The target is bS6, a protein of the small ribosomal subunit, here from Chloroflexota. The binding site spreads across its beta sheet and takes in neighbouring loops and one helix residue.

Target sequence: MRDYELTFIVRILPSDEEVNQAIDQVISFIELGENGVVKSVDRKIFGRRRLAYQIEGQREGHYVFIRAAINPEHIDELETELKLFDSVLRYLLVHDEGPVKASERNR

The starting design is a helical minibinder of 75 residues: NKIIEKLLEELIKLGKKYGEDSEEVKNIIEAGKKAENTVDFFMIFGAYLKNKSPKGREEFEKLFREFLKEVRKQQ

Predicted starting complex, target first:
Amino acid sequence: MRDYELTFIVRILPSDEEVNQAIDQVISFIELGENGVVKSVDRKIFGRRRLAYQIEGQREGHYVFIRAAINPEHIDELETELKLFDSVLRYLLVHDEGPVKASERNR
Amino acid sequence: NKIIEKLLEELIKLGKKYGEDSEEVKNIIEAGKKAENTVDFFMIFGAYLKNKSPKGREEFEKLFREFLKEVRKQQ
Repeated sequence: MRDYELTFIVRILPSDEEVNQAIDQVISFIELGENGVVKSVDRKIFGRRRLAYQIEGQREGHYVFIRAAINPEHIDELETELKLFDSVLRYLLVHDEGPVKASERNR
Repeated sequence: NKIIEKLLEELIKLGKKYGEDSEEVKNIIEAGKKAENTVDFFMIFGAYLKNKSPKGREEFEKLFREFLKEVRKQQ
């Protein structure tokens, strides 16, 4: 497994509980099949913010940061799930630290 | 924060270096100057750069990691 940082934006939902459920779903995508281990979740450092661009009619969103160890072979499936999840407006996945092997660079 | 301002300047330079369609890059930069939210500015450029060049993607990821470290120090 390799260390990653996932930053994503959850759309405005009717309740904070629904936002938390969306975050739990993202955690489930990460951990599916024991392919990932979430180390930390932060939704408070930025919180709810105005977007630079309106996305899907949304002018604001909830910013969430997750640090996780993820199997590099799982990354393509994870990104596919994130792209399809209606509650996630935008995401960005980056390597968290350390040297990158050439075989892992594209993941 | 002077470190964050430097990182934003480096990000803009990176976008210009790898974004040869200057109109798209210009629109992204203009939106970023108006954004109260520097994380969204980084995310927009990151999404753009990931599809343009493996080297540009690698350089962006380095800047974003440095940015997130600085943001976390402010808690």

Every structure and every effect on binding described here comes from computation, and none from measurement. Target residues are always identified as such; all others belong to the binder.

At the start, helix 3 lays M43 across target T7, I9, Y63 and R90 to L92, while D40 pairs with target R90. Helix 4 sets F60 and F64 against target L92. Each step applies script-chosen mutations to the best design so far.

We begin with L8I+L68V+R72K. L8, in helix 1, has no lasting contact with the target. In helix 4, L68 rests on target E5 and F65, and R72 forms a salt bridge with target E5 but lies near the positive target R67. As a result of these mutations, predicted affinity is gained, and all three are carried forward. V68 still meets target F65, K72 turns to target I45, and F67 now reaches target F46. Relief of charge repulsion may outweigh the lost salt bridge, though no mutation is tested alone.

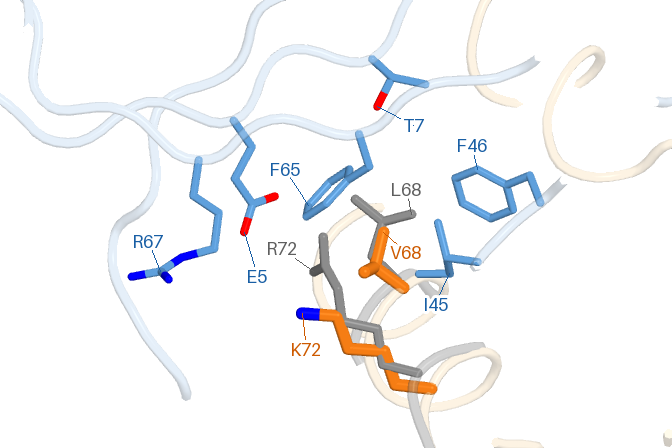
R72K and L68V near target E5, I45, F65 and R67, with old side chains gray, new ones orange and target residues blue. The close-ups each come from a single predicted structure, whose polar contacts are dashed; the text follows the consensus of the predictions, so the two can differ.

Next comes I44L+A47E+V68L. In helix 3, I44 lies against target Y53 and R90, and A47 grazes target L92; V68 touches target F65. The binder bearing these mutations is predicted to stick less well than the best design so far, and is set aside. Both leucines keep their predecessors' partners, E47 finds none, and Q75 loses a hydrogen bond to the backbone of target K44. An unpaired carboxylate near a hydrophobic surface could be the cost.

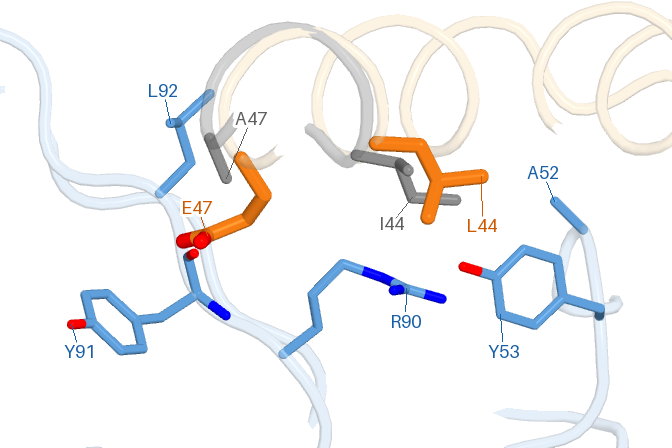
I44L and A47E with target Y53, R90 and L92.

E61H+F64Y+V71I alters helix 4, where E61 touches target V94, F64 target L92, and V71 target I45 and F46. Once it is made, the modelled interaction is roughly preserved, so the best design so far stands. Y64 adds a hydrogen bond to target T7 and contact with target V94, while D40 trades its salt bridge with target R90 for a hydrogen bond to target Y63. Gains and losses may cancel.

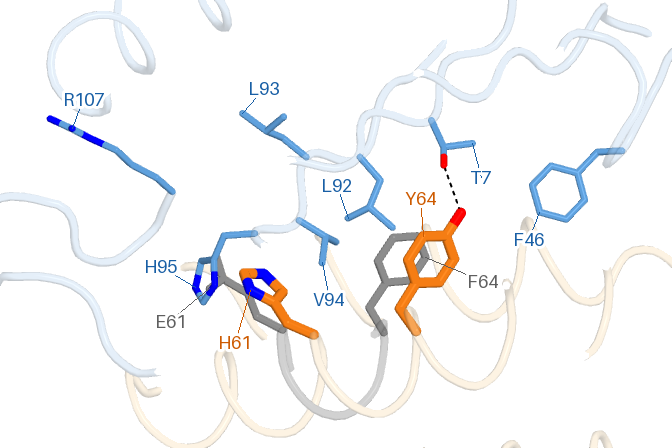
F64Y and E61H with target T7, L92, V94 and H95.

Now consider V39A+D40L+Q75K. V39, in helix 3, sits against target F46 and Y63. D40 hydrogen-bonds to the backbone of target A52 and pairs with target R90, and the terminal Q75 meets target K44 and I45. Calculations indicate that this step strongly disfavors complex formation, and it is discarded. No reliable bound arrangement emerges. Plausibly, alanine leaves a gap and leucine cannot replace the polar bonds of aspartate.

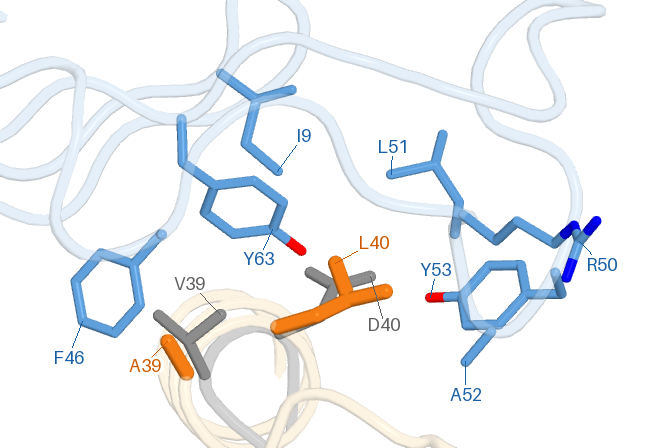
D40L and V39A with target F46, A52 and Y63.

In E36G+I44L+R57F, the loop residue E36 has no stable partner, I44 contacts target Y53 and R90, and R57 in helix 4 only brushes target H95. Computed affinity rises as a result, and the three mutations are kept. F57 settles on target L92, L44 retains both contacts, and D40 gains a hydrogen bond to target Y63. Extra hydrophobic cover on the sheet is a reasonable explanation, although a more flexible loop at G36 could contribute.

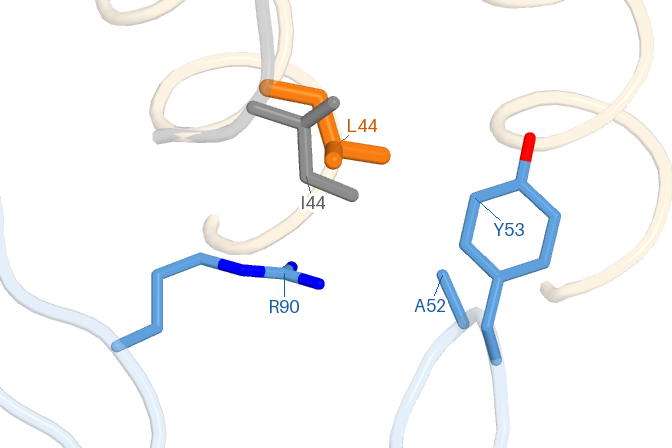
I44L with target A52, Y53 and R90.

V39Y+L44Y+V71I changes the residues lying on target F46 and Y63, target Y53 and R90, and target I45 and F46, respectively. This binder is expected to stick far worse than the best design so far, and is dropped. It cannot be placed on the target with confidence. Since V71I appeared earlier in a neutral step, crowding by one or both tyrosines is the likelier cause.

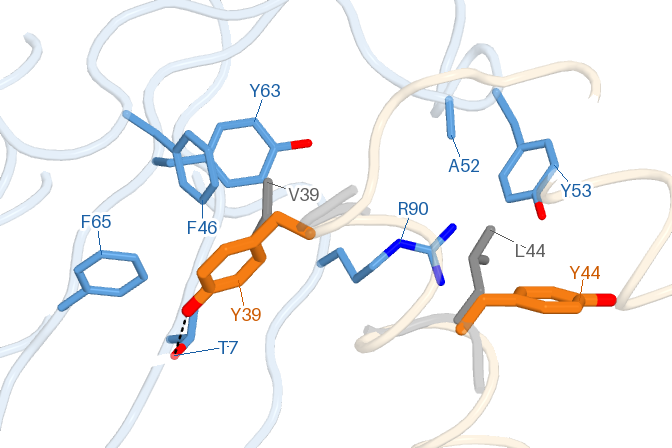
V39Y and L44Y with target F46, Y53, Y63 and R90.

Take N37L+K50R+R65K. The loop residue N37 hydrogen-bonds to target Y63 and the backbone of target R50. K50, in helix 3, pairs with target E79. R65, in helix 4, bonds to the backbone of target H95, touches target D96 and pairs with target E97. With these mutations made, the predicted interaction is severely undermined, and none is kept. L37 lies along target R50 to A52 without hydrogen bonds, the binder's R50 keeps the salt bridge, and K65 only skims the target. Lost polar bonds at positions 37 and 65 may together account for the drop.

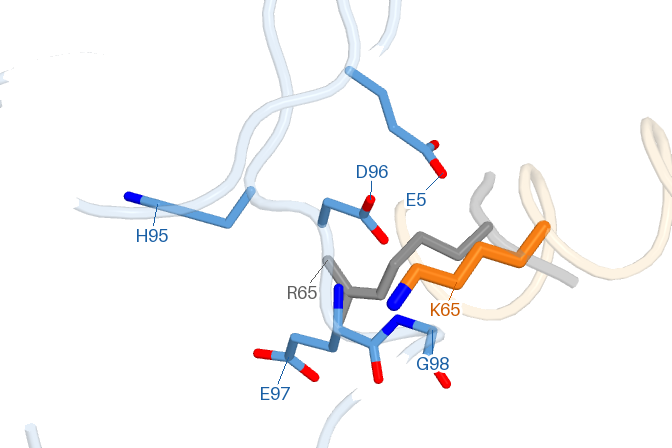
R65K with target E5, H95, D96 and E97.

L44I+F57R+K72R restores three starting residues. L44 currently touches target Y53 and R90, F57 target L92, and K72 target I45. The calculations indicate that the reversal disfavors the complex, so it is not adopted. I44 touches only target Y53 and R57 has no lasting partner, whereas R72 gains a salt bridge with target D42. That ion pair apparently does not repay the lost packing.

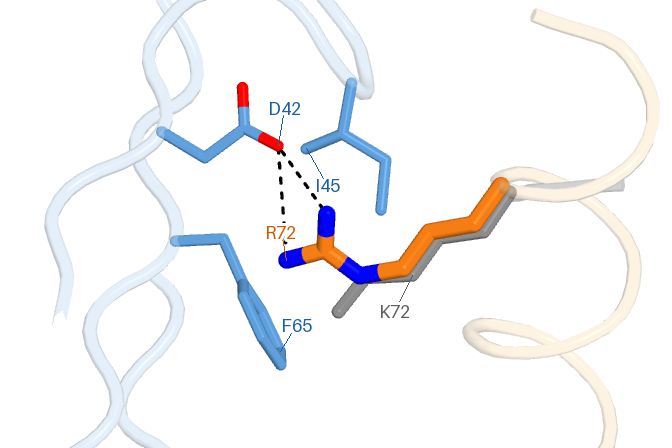
K72R with target D42, I45 and F65.

A35T+E66W involves A35 in helix 2, which sits against target A52, and E66 in helix 4, which has no regular target contact. Predicted affinity is lost as a result, and the pair is rejected. T35 still meets target A52 and W66 finds no partner, while D40 loses its hydrogen bond to target Y63. The branched threonine may disturb the fit around D40, though the tryptophan cannot be excluded.

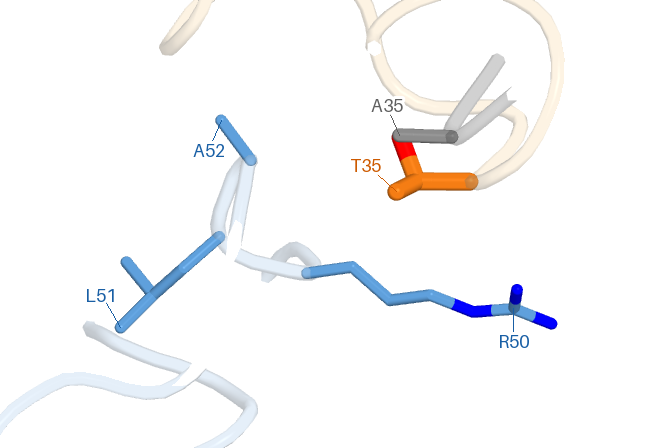
A35T with target R50, L51 and A52.

In A47V+E61L, A47 has no stable contact, while E61 touches target V94 and hydrogen-bonds to both backbone and side chain of target H95. The modelled binder sticks less well than the best design so far, which stays. L61 keeps only target V94, and V47 just grazes target Y91 and L92. M43 and F64 also lose some contact with the sheet. The missing hydrogen bonds and looser packing probably both matter.

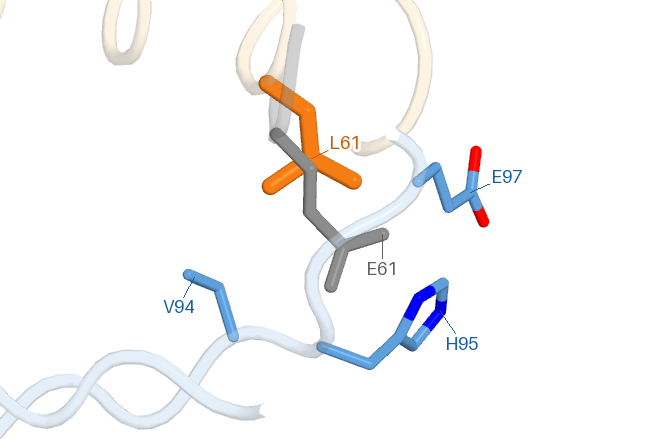
E61L with target V94, H95 and E97.

Y48F+R65K+F67Y follows. Y48, in helix 3, does not engage the target; R65 holds target H95 to E97; and F67, in helix 4, rests on target F46. Once these mutations are made, the computed interaction remains about as it was, and they are not carried forward. K65 bonds to the backbone of target D96 and E97, and Y67 stays on target F46. These conservative replacements seem to do much the same jobs.

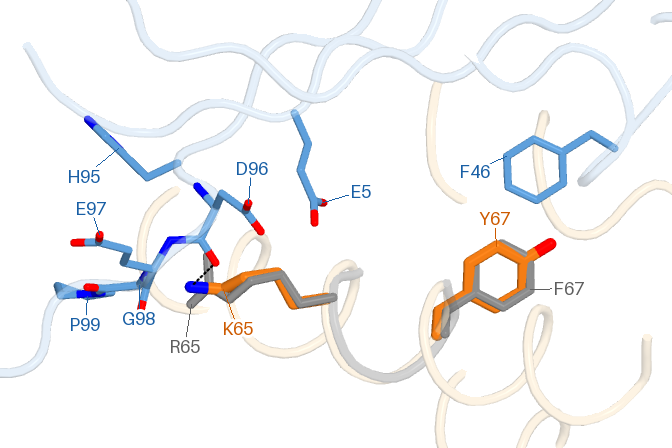
R65K and F67Y with target F46, H95, D96 and E97.

A47N+R65K again replaces the arginine on target H95 to E97, together with the partnerless A47. Calculations find the pair about neutral toward complex formation, leaving the best design so far unchanged. N47 hydrogen-bonds to the backbone of target Y91. K65 keeps the backbone bond to target H95 but lacks the salt bridge, and D40 loses its bond to target Y63, perhaps offsetting the gain.

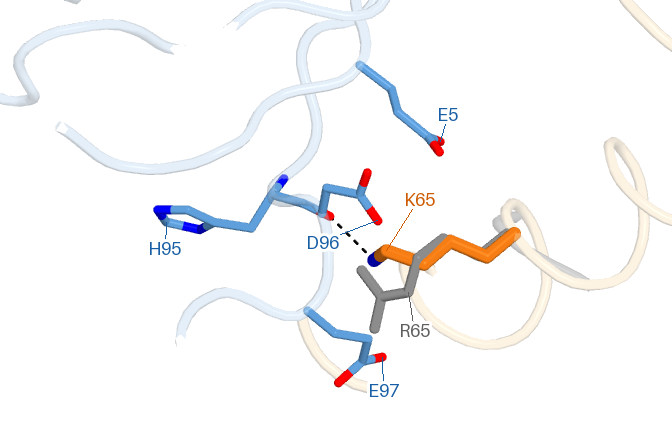
R65K beside target H95, D96 and E97.

With N37W+A47N+Q74N, only N37 has partners beforehand, target R50 and Y63; A47 and the helix 4 residue Q74 have none. As a result of this step, predicted affinity is gained, and all three mutations are retained. N47 again bonds to the backbone of target Y91, and D40 now also packs against target R90. Yet W37 and N74 make no persistent contact, the hydrogen bonds to target Y63 disappear, and F57 leaves target L92. The contacts do not readily explain this improvement.

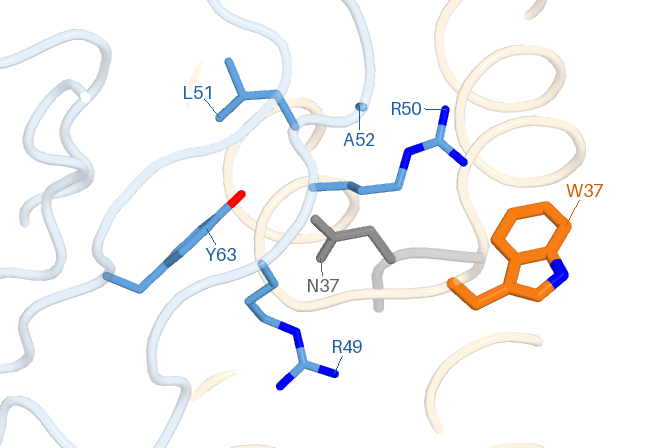
N37W with target R49, R50, A52 and Y63.

F60R+E61L replaces neighbours in helix 4: F60 lies on target L92, and E61 touches target V94 and hydrogen-bonds to target H95. The resulting binder is predicted to stick far worse than the best design so far, and is discarded. No trustworthy complex is obtained. Placing a charge on a hydrophobic patch is a likely penalty, perhaps compounded by leucine's lack of a hydrogen-bonding side chain.

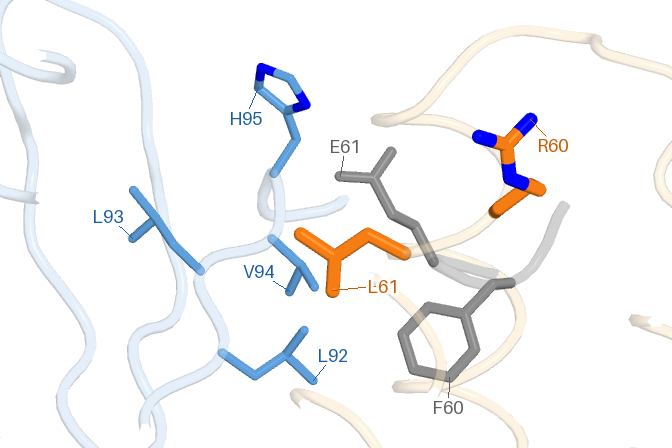
E61L and F60R, overlaid on the earlier design's pose, with target L92, V94 and H95.

Now D40E+F67A. D40 bonds to the backbone of target A52, touches target Y63 and pairs with target R90; F67 rests on target F46. Once both are changed, the modelled interaction is greatly weakened, and neither change is kept. E40 retains the backbone bond but loses the salt bridge, and A67 no longer reaches the target. New contacts from N27, I28 and A31 to target Y53 suggest that the binder shifts. The longer acid, the missing ring or both could be responsible.

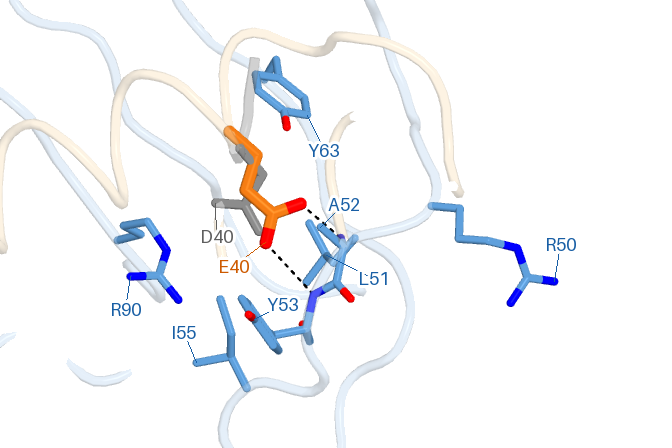
D40E with target L51, A52, Y63 and R90.

In N1S+F67Y, the terminal N1 has no lasting target contact, and F67 lies on target F46. Calculations indicate that the pair favors complex formation, and it is kept. S1 finds no partner and Y67 remains on target F46, so the contacts offer no explanation. F67Y was also part of a neutral step, and cannot be credited alone.

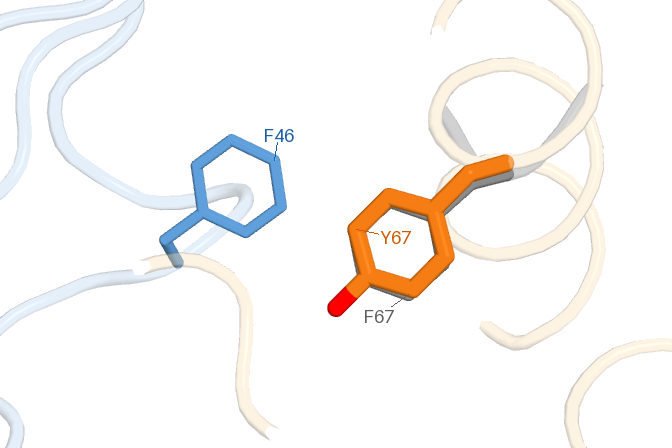
F67Y with target F46.

The overall best design carries N1S+L8I+E36G+N37W+I44L+A47N+R57F+F67Y+L68V+R72K+Q74N. It is predicted to bind far better than the starting design, with a confidently modelled interface.

Its sequence: SKIIEKLIEELIKLGKKYGEDSEEVKNIIEAGKKAGWTVDFFMLFGNYLKNKSPKGFEEFEKLFREYVKEVKKNQ

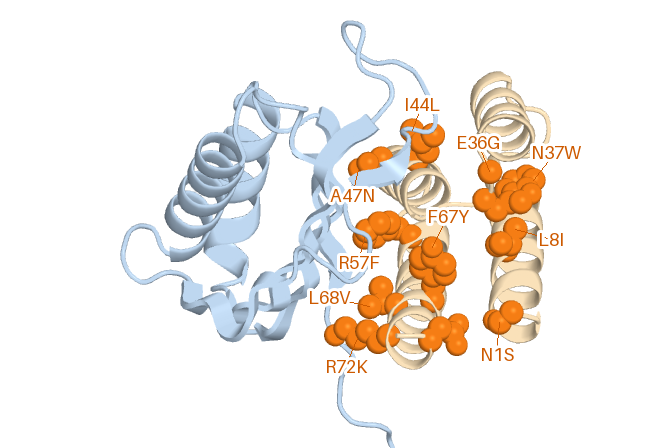
The whole final complex, with the target pale blue, the binder pale orange and side chains that differ from the start as orange spheres.

What does this target want from a binder? Since mutations always came in groups, the preferences at single positions are inferences. The predictions favor hydrophobic cover over the sheet: M43 in the middle, with F57, F60 and F64 around target L92 and V94. They favor moderately sized aliphatic residues at 39 and 44, against target F46, Y63 and Y53, and alanine at 35. Further along helix 4, an aromatic ring at 67 and valines at 68 and 71 suit target I45, F46 and F65.

Around that core, the favored designs keep polar anchors: D40 for target R90 and the backbone of target A52, K50 for target E79, and E61 with a long basic residue at 65 for target H95 to E97. Asparagine at 47 can reach the backbone of target Y91. The predictions argue against combinations that put alanine at 39 or 67, tyrosines at 39 and 44, leucine or glutamate at 40, leucine at 61, or a charge beside target L92 at 47 or 60.